The target was a type II toxin-antitoxin system HicA family toxin from unclassified Caudoviricetes.

Target sequence: MARRKQKRRDFEVAEQLGWVNEGRTKSGHYRLRHPVSGQVYIVAGTGGRGRGTANAVSALRRMTPA

Starting nanobody binder, numbered sequentially along the chain: EVQLVESGGGLVQPGGSLRLSCAASGRTDNINFMGWYRQAPGKGRELVAGIITTSGYKGYADSVKGRFTISRDNAKNTLYLQMNSLRPEDTAVYYCAFIRRRGSGDPFLHYRYWGQGTLVTVSS

Folding the sequences together gives this model.
């Protein structure tokens, strides 16, 4: 079985929108920060599935300065 | 690793202008963010202006909108800040920062690099 999937859509979208992955939280999630707004979004440590990934993508787009 | 060197600071009267430069050297591939920050005495470091390189978006602190312009020279890996209509409250040490994506795989990691700062003093 392959390890972790290479293409998490939430991370792909975050990268395209300029969000920075600052590493893992104590709870095992990842902290993303937008360097212009300073806002933080926490994403799951394990690969995204439909609802969780869709929620993250929607939130990241909404929170990105335009 | 990335080395950043700021220049262009100095003493200027209110209403004056300065242009800051930040020259980058070393590992300059995969730079995702370029920005200017400032820190006045007794205060925290704050973002002044930044460029999201993946989209081209430029953001400014409300206090500098309309007076400051951030720009870059891709060929020379140089970041600029044109500061017009300077006010005494713009007095600070100005820092250049680049954020570089490190590694491959999922998730990606990013590291921030700082210059040593350049002093801008706006005073009569």
């Amino acid at each position: 079985m392959a390890r972790r999937k290479q293409k998490r859509r939430d991370f792909e979208v975050a990268e395209q929108l300029g969000w920075v992955n600052e590493g893992r939280t104590k709870s095992g999630h990842y902290r993303l920060r937008h360097p212009v707004s300073g806002q933080v979004y926490i994403v799951a440590g394990t690969g995204g599935r439909g609802r969780g990934t869709a929620n993250a993508v929607s939130a990241l787009r909404r929170m990105t300065p335009a | 690793e990335v080395q950043l060197v700021e220049s262009g600071g100095g003493l200027v009267q209110p209403g004056g202008s300065l242009r800051l430069s930040c020259a980058a050297s070393g590992r300059t591939d995969n730079i995702n963010f370029m920005g200017w920050y400032r820190q006045a005495p007794g205060k925290g470091r704050e973002l002044v202006a930044g460029i999201i390189t993946t989209s081209g978006y430029k953001g400014y602190a409300d206090s500098v909108k309309g007076r400051f312009t951030i720009s870059r020279d891709n060929a020379k890996n140089t970041l600029y800040l044109q500061m017009n209509s300077l006010r005494p409250e713009d007095t600070a040490v100005y820092y250049c920062a680049f954020i570089r994506r490190r590694g491959s795989g999922d998730p990606f990691l990013h590291y921030r690099y700082w210059g040593q700062g350049t002093l801008v003093t706006v005073s009569s």

No experiment stands behind these structures or binding outcomes; all are computed predictions.

## Round 1: positions 52, 59 and 108

The binder's first replacements were I to E at position 52, G to A at 59 and F to Y at 108. I52, in CDR2, had rested against target G18, H34, P35 and V36. G59 had grazed target V36, and the backbone of F108, in CDR3, had hydrogen-bonded to target N21.

The variant's predicted affinity decreased, so the starting design remained the current lead. A59 met target V36 and Y108 added target E15, but E52 kept only V36. A charge probably suited this largely nonpolar patch poorly.

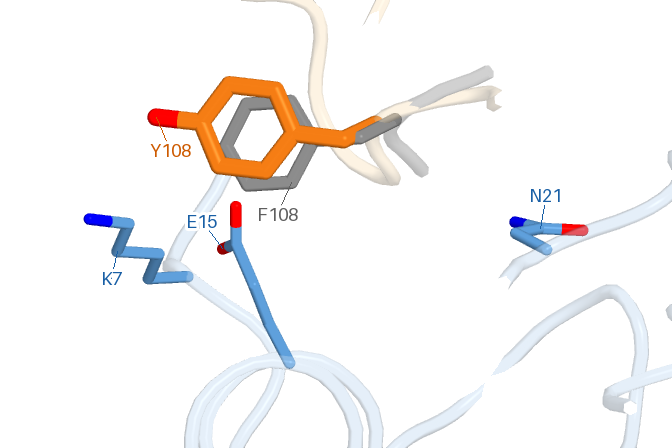
F to Y at position 108, with the old side chain gray, the new one orange and target K7, E15 and N21 blue. Only one of the repeated predictions is pictured each time, with dashes for its possible hydrogen bonds; some don't hold up in repeat predictions, and the text doesn't count them.

## Round 2: positions 52, 57 and 106

Next came I to Q at position 52, Y to V at 57 and D to S at 106. Beside the I52 patch, binder Y57 had covered target V36, P65 and A66, while D106 had engaged target R8.

This binder was predicted to underperform the current lead badly. Q52 hydrogen-bonded to target H34 and S106 kept the bond to the R8 backbone, but V57 found no steady partner. Lost nonpolar packing was a likely cost.

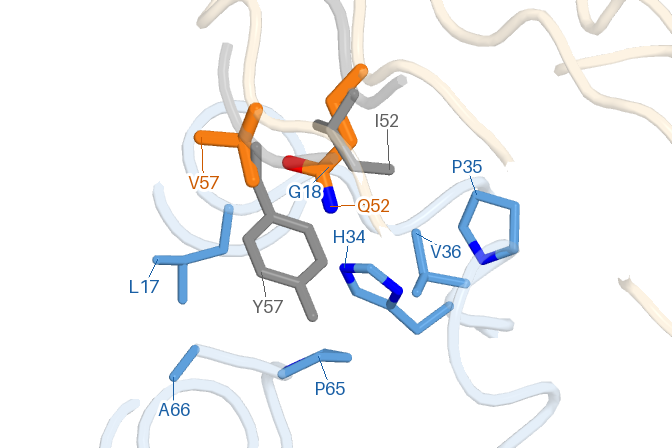
I to Q at position 52 and Y to V at 57, with target G18, H34, V36 and P65.

## Round 3: positions 54 and 101

T to D at position 54 accompanied R to N at 101. T54 had hydrogen-bonded to the backbone of target Q16, and R101 had brushed target E15.

As a result, much predicted affinity was lost. N101 bonded to E15, but D54 scarcely reached Q16, perhaps because aspartate lacks threonine's hydrogen-bond donor.

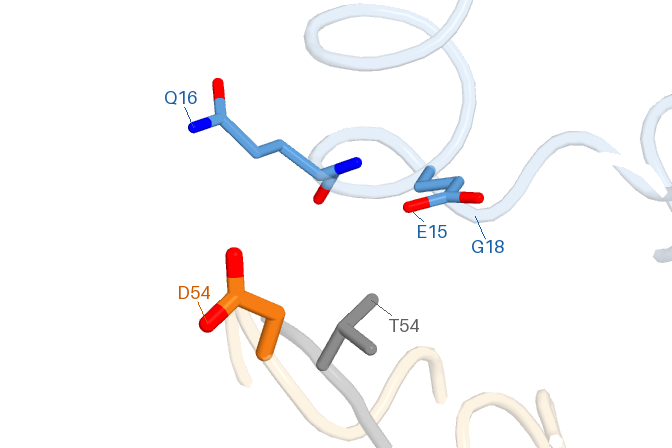
T to D at position 54, with target E15, Q16 and G18.

## Round 4: positions 59 and 109

The replacements were G to D at position 59, which had grazed target V36, and L to G at 109, which had no lasting contact.

The mutant was expected to bind far less avidly than the current lead. D59 lay against V36, and G109 made no steady contact. The contacts explained little, though a charge beside valine or a floppier CDR3 may have hurt.

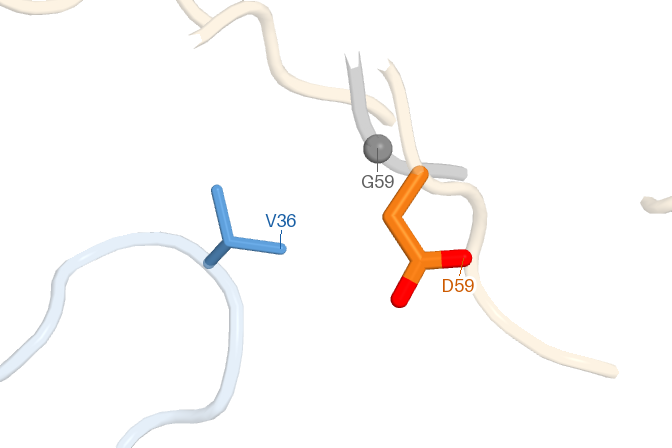
G to D at position 59, with target V36.

## Round 5: positions 52 and 57

I to Y at position 52 and Y to R at 57 replaced two residues that had shared target V36.

The variant's computed affinity decreased sharply. In a shifted pose, Y52 touched target G18 and P35 and bonded to the G18 backbone, while R57 held nothing steadily. Neither covered V36, suggesting that added bulk and charge fitted this surface poorly.

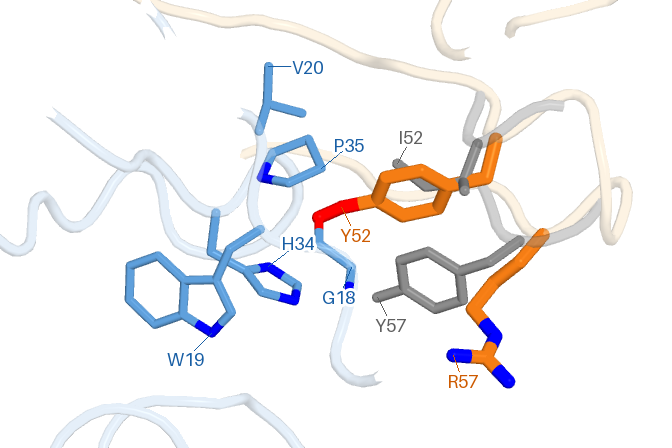
I to Y at position 52 and Y to R at 57, superimposed near target G18, H34 and P35.

## Round 6: positions 52 and 57 again

I to N at position 52 and Y to V at 57 altered the same pair, which had packed around target P35, V36 and P65.

This binder fell far short of the current lead in predicted binding. It could not be placed reliably on the target, so no contacts could explain the result.

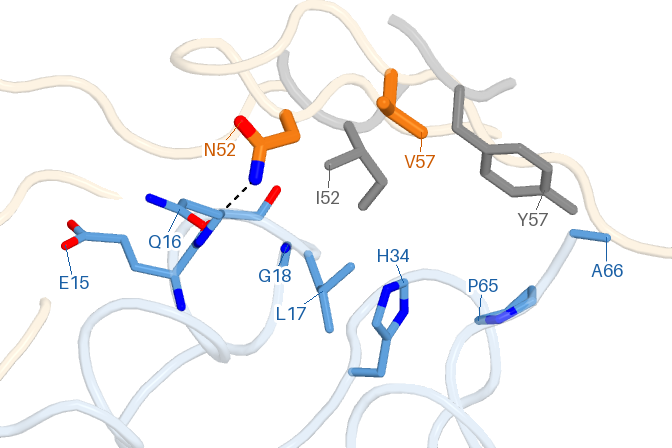
I to N at position 52 and Y to V at 57, with target G18, H34, P65 and A66.

## Round 7: positions 57 and 107

Y to F at position 57 came with P to V at 107. Y57 had covered target V36, P65 and A66, and P107 had leaned on target F11 and Y30.

Predicted affinity was gained, and this variant became the current lead. F57 kept the same partners, suggesting that the ring mattered more than the hydroxyl. V107 had no steady contact in this model, while binder T54 gained a hydrogen bond to the backbone of target E15. Neither replacement could be credited alone.

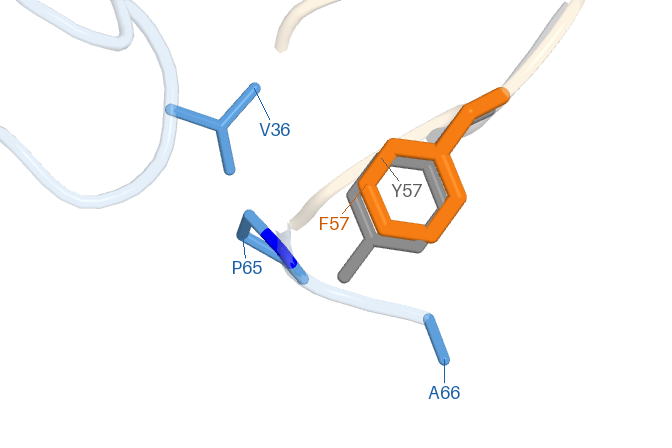
Y to F at position 57, with target V36, P65 and A66.

## Round 8: positions 32 and 108

N to I at position 32, in CDR1, joined F to H at 108. N32 had hydrogen-bonded to target E15, and the F108 backbone to target N21.

The mutant was expected to bind more avidly than the current lead, and both replacements were carried forward. I32 packed against E15, and H108 kept the backbone bond. Binder H110 picked up packing and a hydrogen bond with E15, and T54 settled against target Q16. A closer fit around the glutamate may have helped.

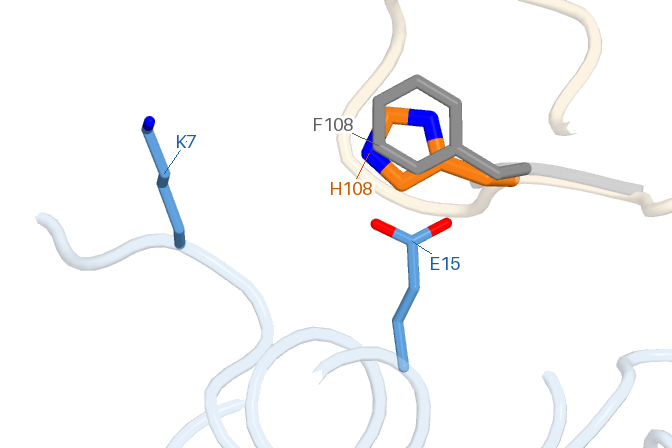
F to H at position 108, with target K7 and E15.

## Round 9: positions 55, 57 and 100

This round combined S to T at position 55, F back to Y at 57 and R to K at 100. Only F57 had made steady contacts, with target V36, P65 and A66.

The variant's predicted affinity increased, making it the current lead. Y57 kept those partners, T55 skimmed target Q16 and L17, and K100 had no steady partner. These small differences did not clearly explain the gain.

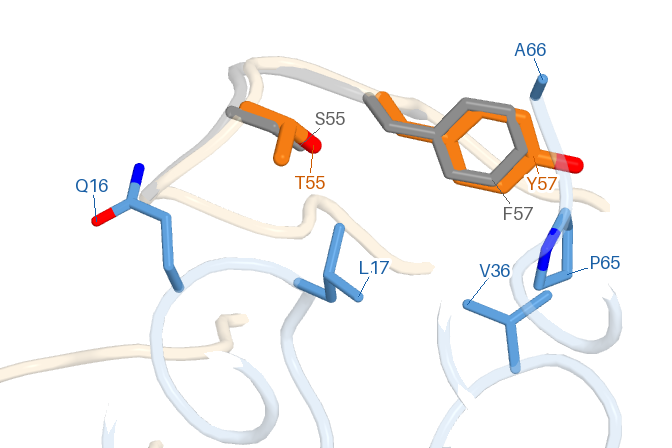
F to Y at position 57 and S to T at 55, with target Q16, L17, V36, P65 and A66.

## Round 10: positions 33 and 107

F to Y at position 33 was paired with V to F at 107. F33 had rested on target P35. V107 by now touched target F11 and Y30, its backbone bonding to target N21.

This binder was modelled to underperform the current lead by a wide margin. Both new rings kept their packing partners, but the backbone bond to N21 passed to binder H108, and binder I32 left target E15. The extra bulk may have displaced neighbouring residues.

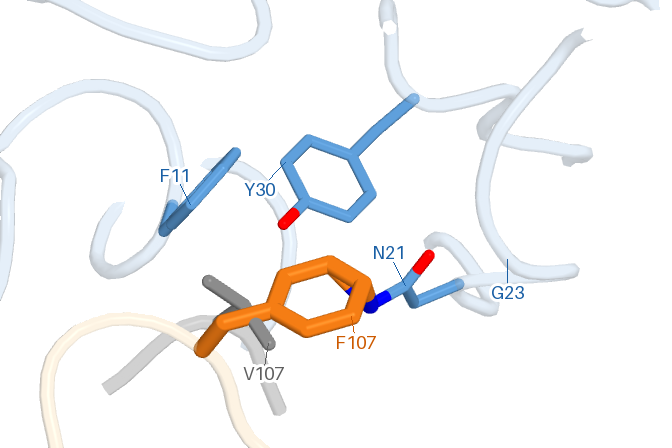
V to F at position 107, with target F11, N21, G23 and Y30.

## Round 11: positions 52 and 109

The replacements were I to M at position 52 and L to M at 109. I52 had occupied the patch around target P35, and L109 now lay against target N21 and Y30.

A large amount of computed affinity was lost. M52 kept isoleucine's partners, but M109 moved to target G23, and binder V107 lost its bond to N21. Hydrophobicity alone seemed insufficient; branched side chains may have held the loops better than flexible methionine.

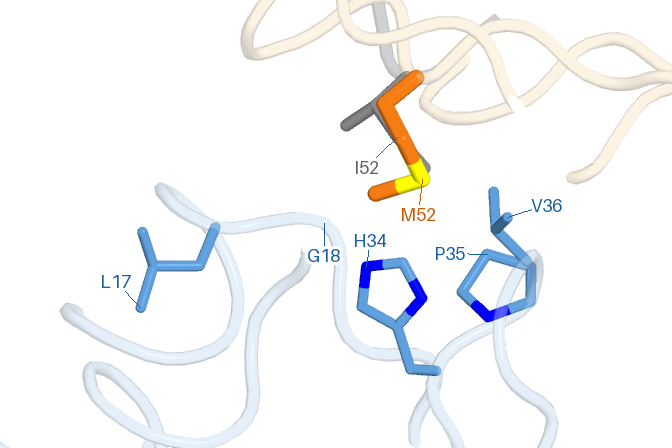
I to M at position 52, with target G18, H34, P35 and V36.

## Round 12: positions 57 and 106

Y to W at position 57 came with D to F at 106. Y57 had covered target V36, P65 and A66, and D106 had lain against target K7 and R8.

The mutant was predicted to bind much less avidly than the current lead. W57 added a bond to the A66 backbone, and F106 spread over target F11, A14, E15, W19, N21 and L32. These contacts apparently did not repay removing an acid from beside basic residues, or parting binder I52 from target P35.

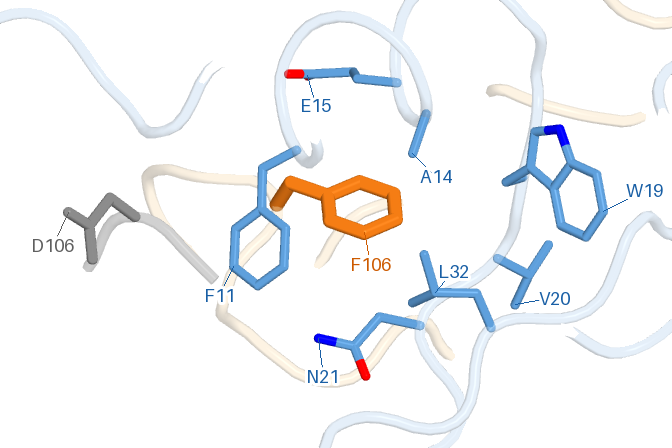
D to F at position 106, superimposed near target F11, E15, W19 and N21.

## Round 13: positions 33, 106 and 109

Next were F to I at position 33, D to N at 106 and L to S at 109. F33 had touched target P35, D106 target K7 and R8, and L109 target N21 and Y30.

The variant's predicted affinity dropped steeply. No dependable pose emerged, leaving the cause unresolved.

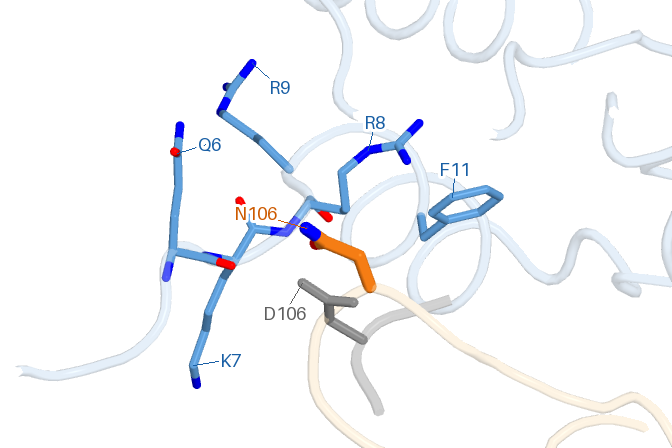
D to N at position 106, overlaid on the earlier pose near target K7, R8 and F11.

## Round 14: positions 52 and 109 again

I to Y at position 52 joined L to S at 109. I52 had packed around target P35, and L109 against target N21 and Y30.

This binder trailed the current lead heavily in predicted binding. It adopted a different pose, with Y52 against target V20, R33 and P35 and bonded to target E22, while S109 lacked a steady partner. As in round 5, tyrosine may have been too large for the original site.

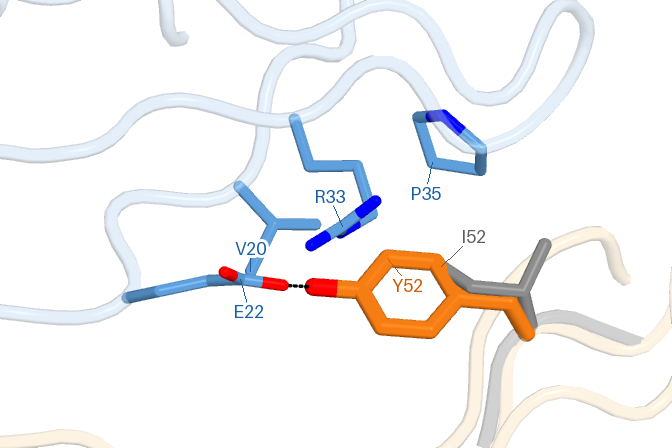
I to Y at position 52, superimposed near target V20, E22, R33 and P35.

## Round 15: positions 33 and 54

F to G at position 33 accompanied T to K at 54. F33 had rested on target P35, and T54 had packed against target Q16 and bonded to its backbone.

As a result, much modelled affinity was lost. G33 held nothing steadily, K54 only brushed Q16, and binder I52 lost target P35 and V36. The F33 ring may have supported that neighbouring packing.

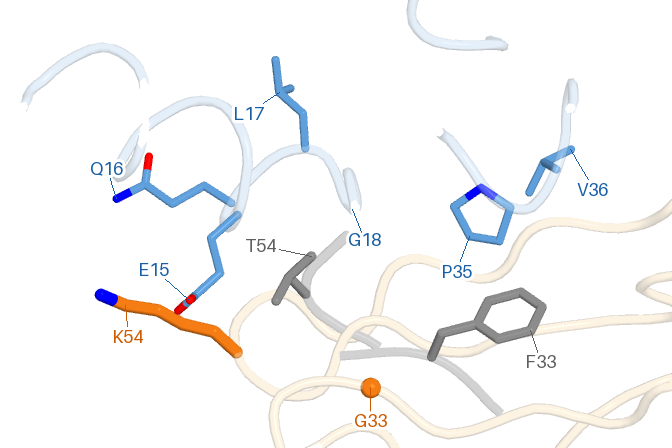
T to K at position 54 and F to G at 33, with target Q16, P35 and V36.

## Round 16: positions 32, 33 and 108

This round combined I to Y at position 32, F to R at 33 and H to I at 108. I32 had touched target E15, and F33 target P35. H108 had packed against target E12 and E15, hydrogen-bonding to the latter.

The mutant was expected to bind far less avidly than the current lead. The pose shifted, and Y32 and R33 bonded to the target backbone. However, I108 lacked histidine's bond to E15, and binder I52 lost target H34, P35 and V36. Those losses probably outweighed the new bonds.

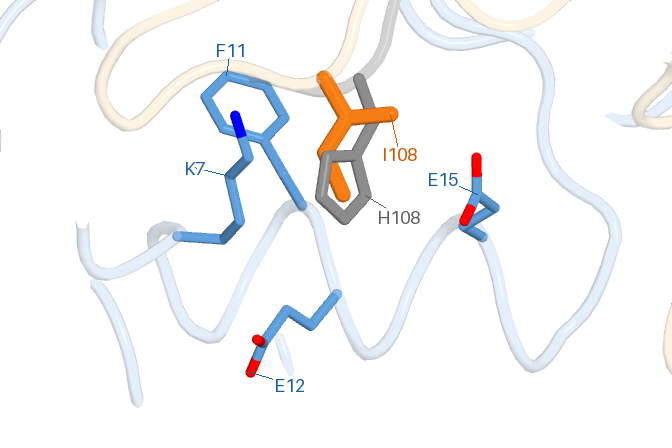
H to I at position 108, with target K7, F11, E12 and E15.

## What the predictions favored

The round 9 design was best overall, with far better predicted binding than the start. It carried N to I at position 32, S to T at 55, R to K at 100, P to V at 107 and F to H at 108.

Final sequence: EVQLVESGGGLVQPGGSLRLSCAASGRTDNIIFMGWYRQAPGKGRELVAGIITTTGYKGYADSVKGRFTISRDNAKNTLYLQMNSLRPEDTAVYYCAFIKRRGSGDVHLHYRYWGQGTLVTVSS

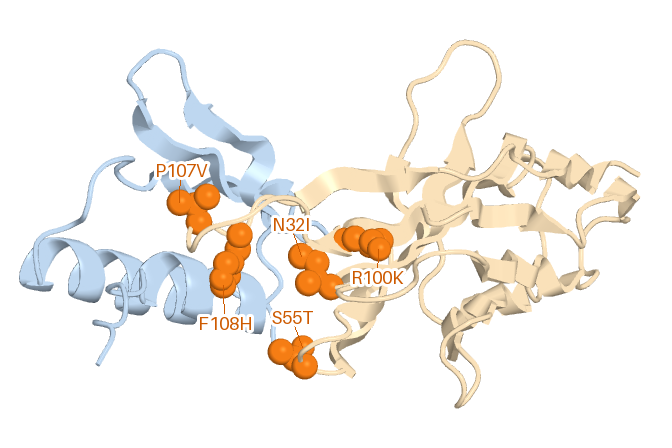
The final complex, with the target pale blue, the binder pale orange and side chains differing from the start as orange spheres.

Replacements always came in groups, so preferences at single positions remained inferences. Around target P35, V36 and P65, the predictions favored well-fitted nonpolar packing: phenylalanine at binder position 33, isoleucine at 52 and tyrosine or phenylalanine at 57, alongside framework L47. Threonine at 54 suited the backbone of target Q16.

Target E15 was best surrounded by binder I32, hydrogen bonds from H108 and H110, and a salt bridge from R101. Elsewhere in CDR3, the predictions favored aspartate at 106 beside target K7 and R8, valine at 107 and leucine at 109 against target Y30, and backbone hydrogen bonds to target N21.

They disfavored every variant that replaced binder F33, I52, D106 or L109, put a charge at 54 or 59, or removed the ring at 57. Extra contacts did not rescue designs that loosened the packing on target P35 and V36.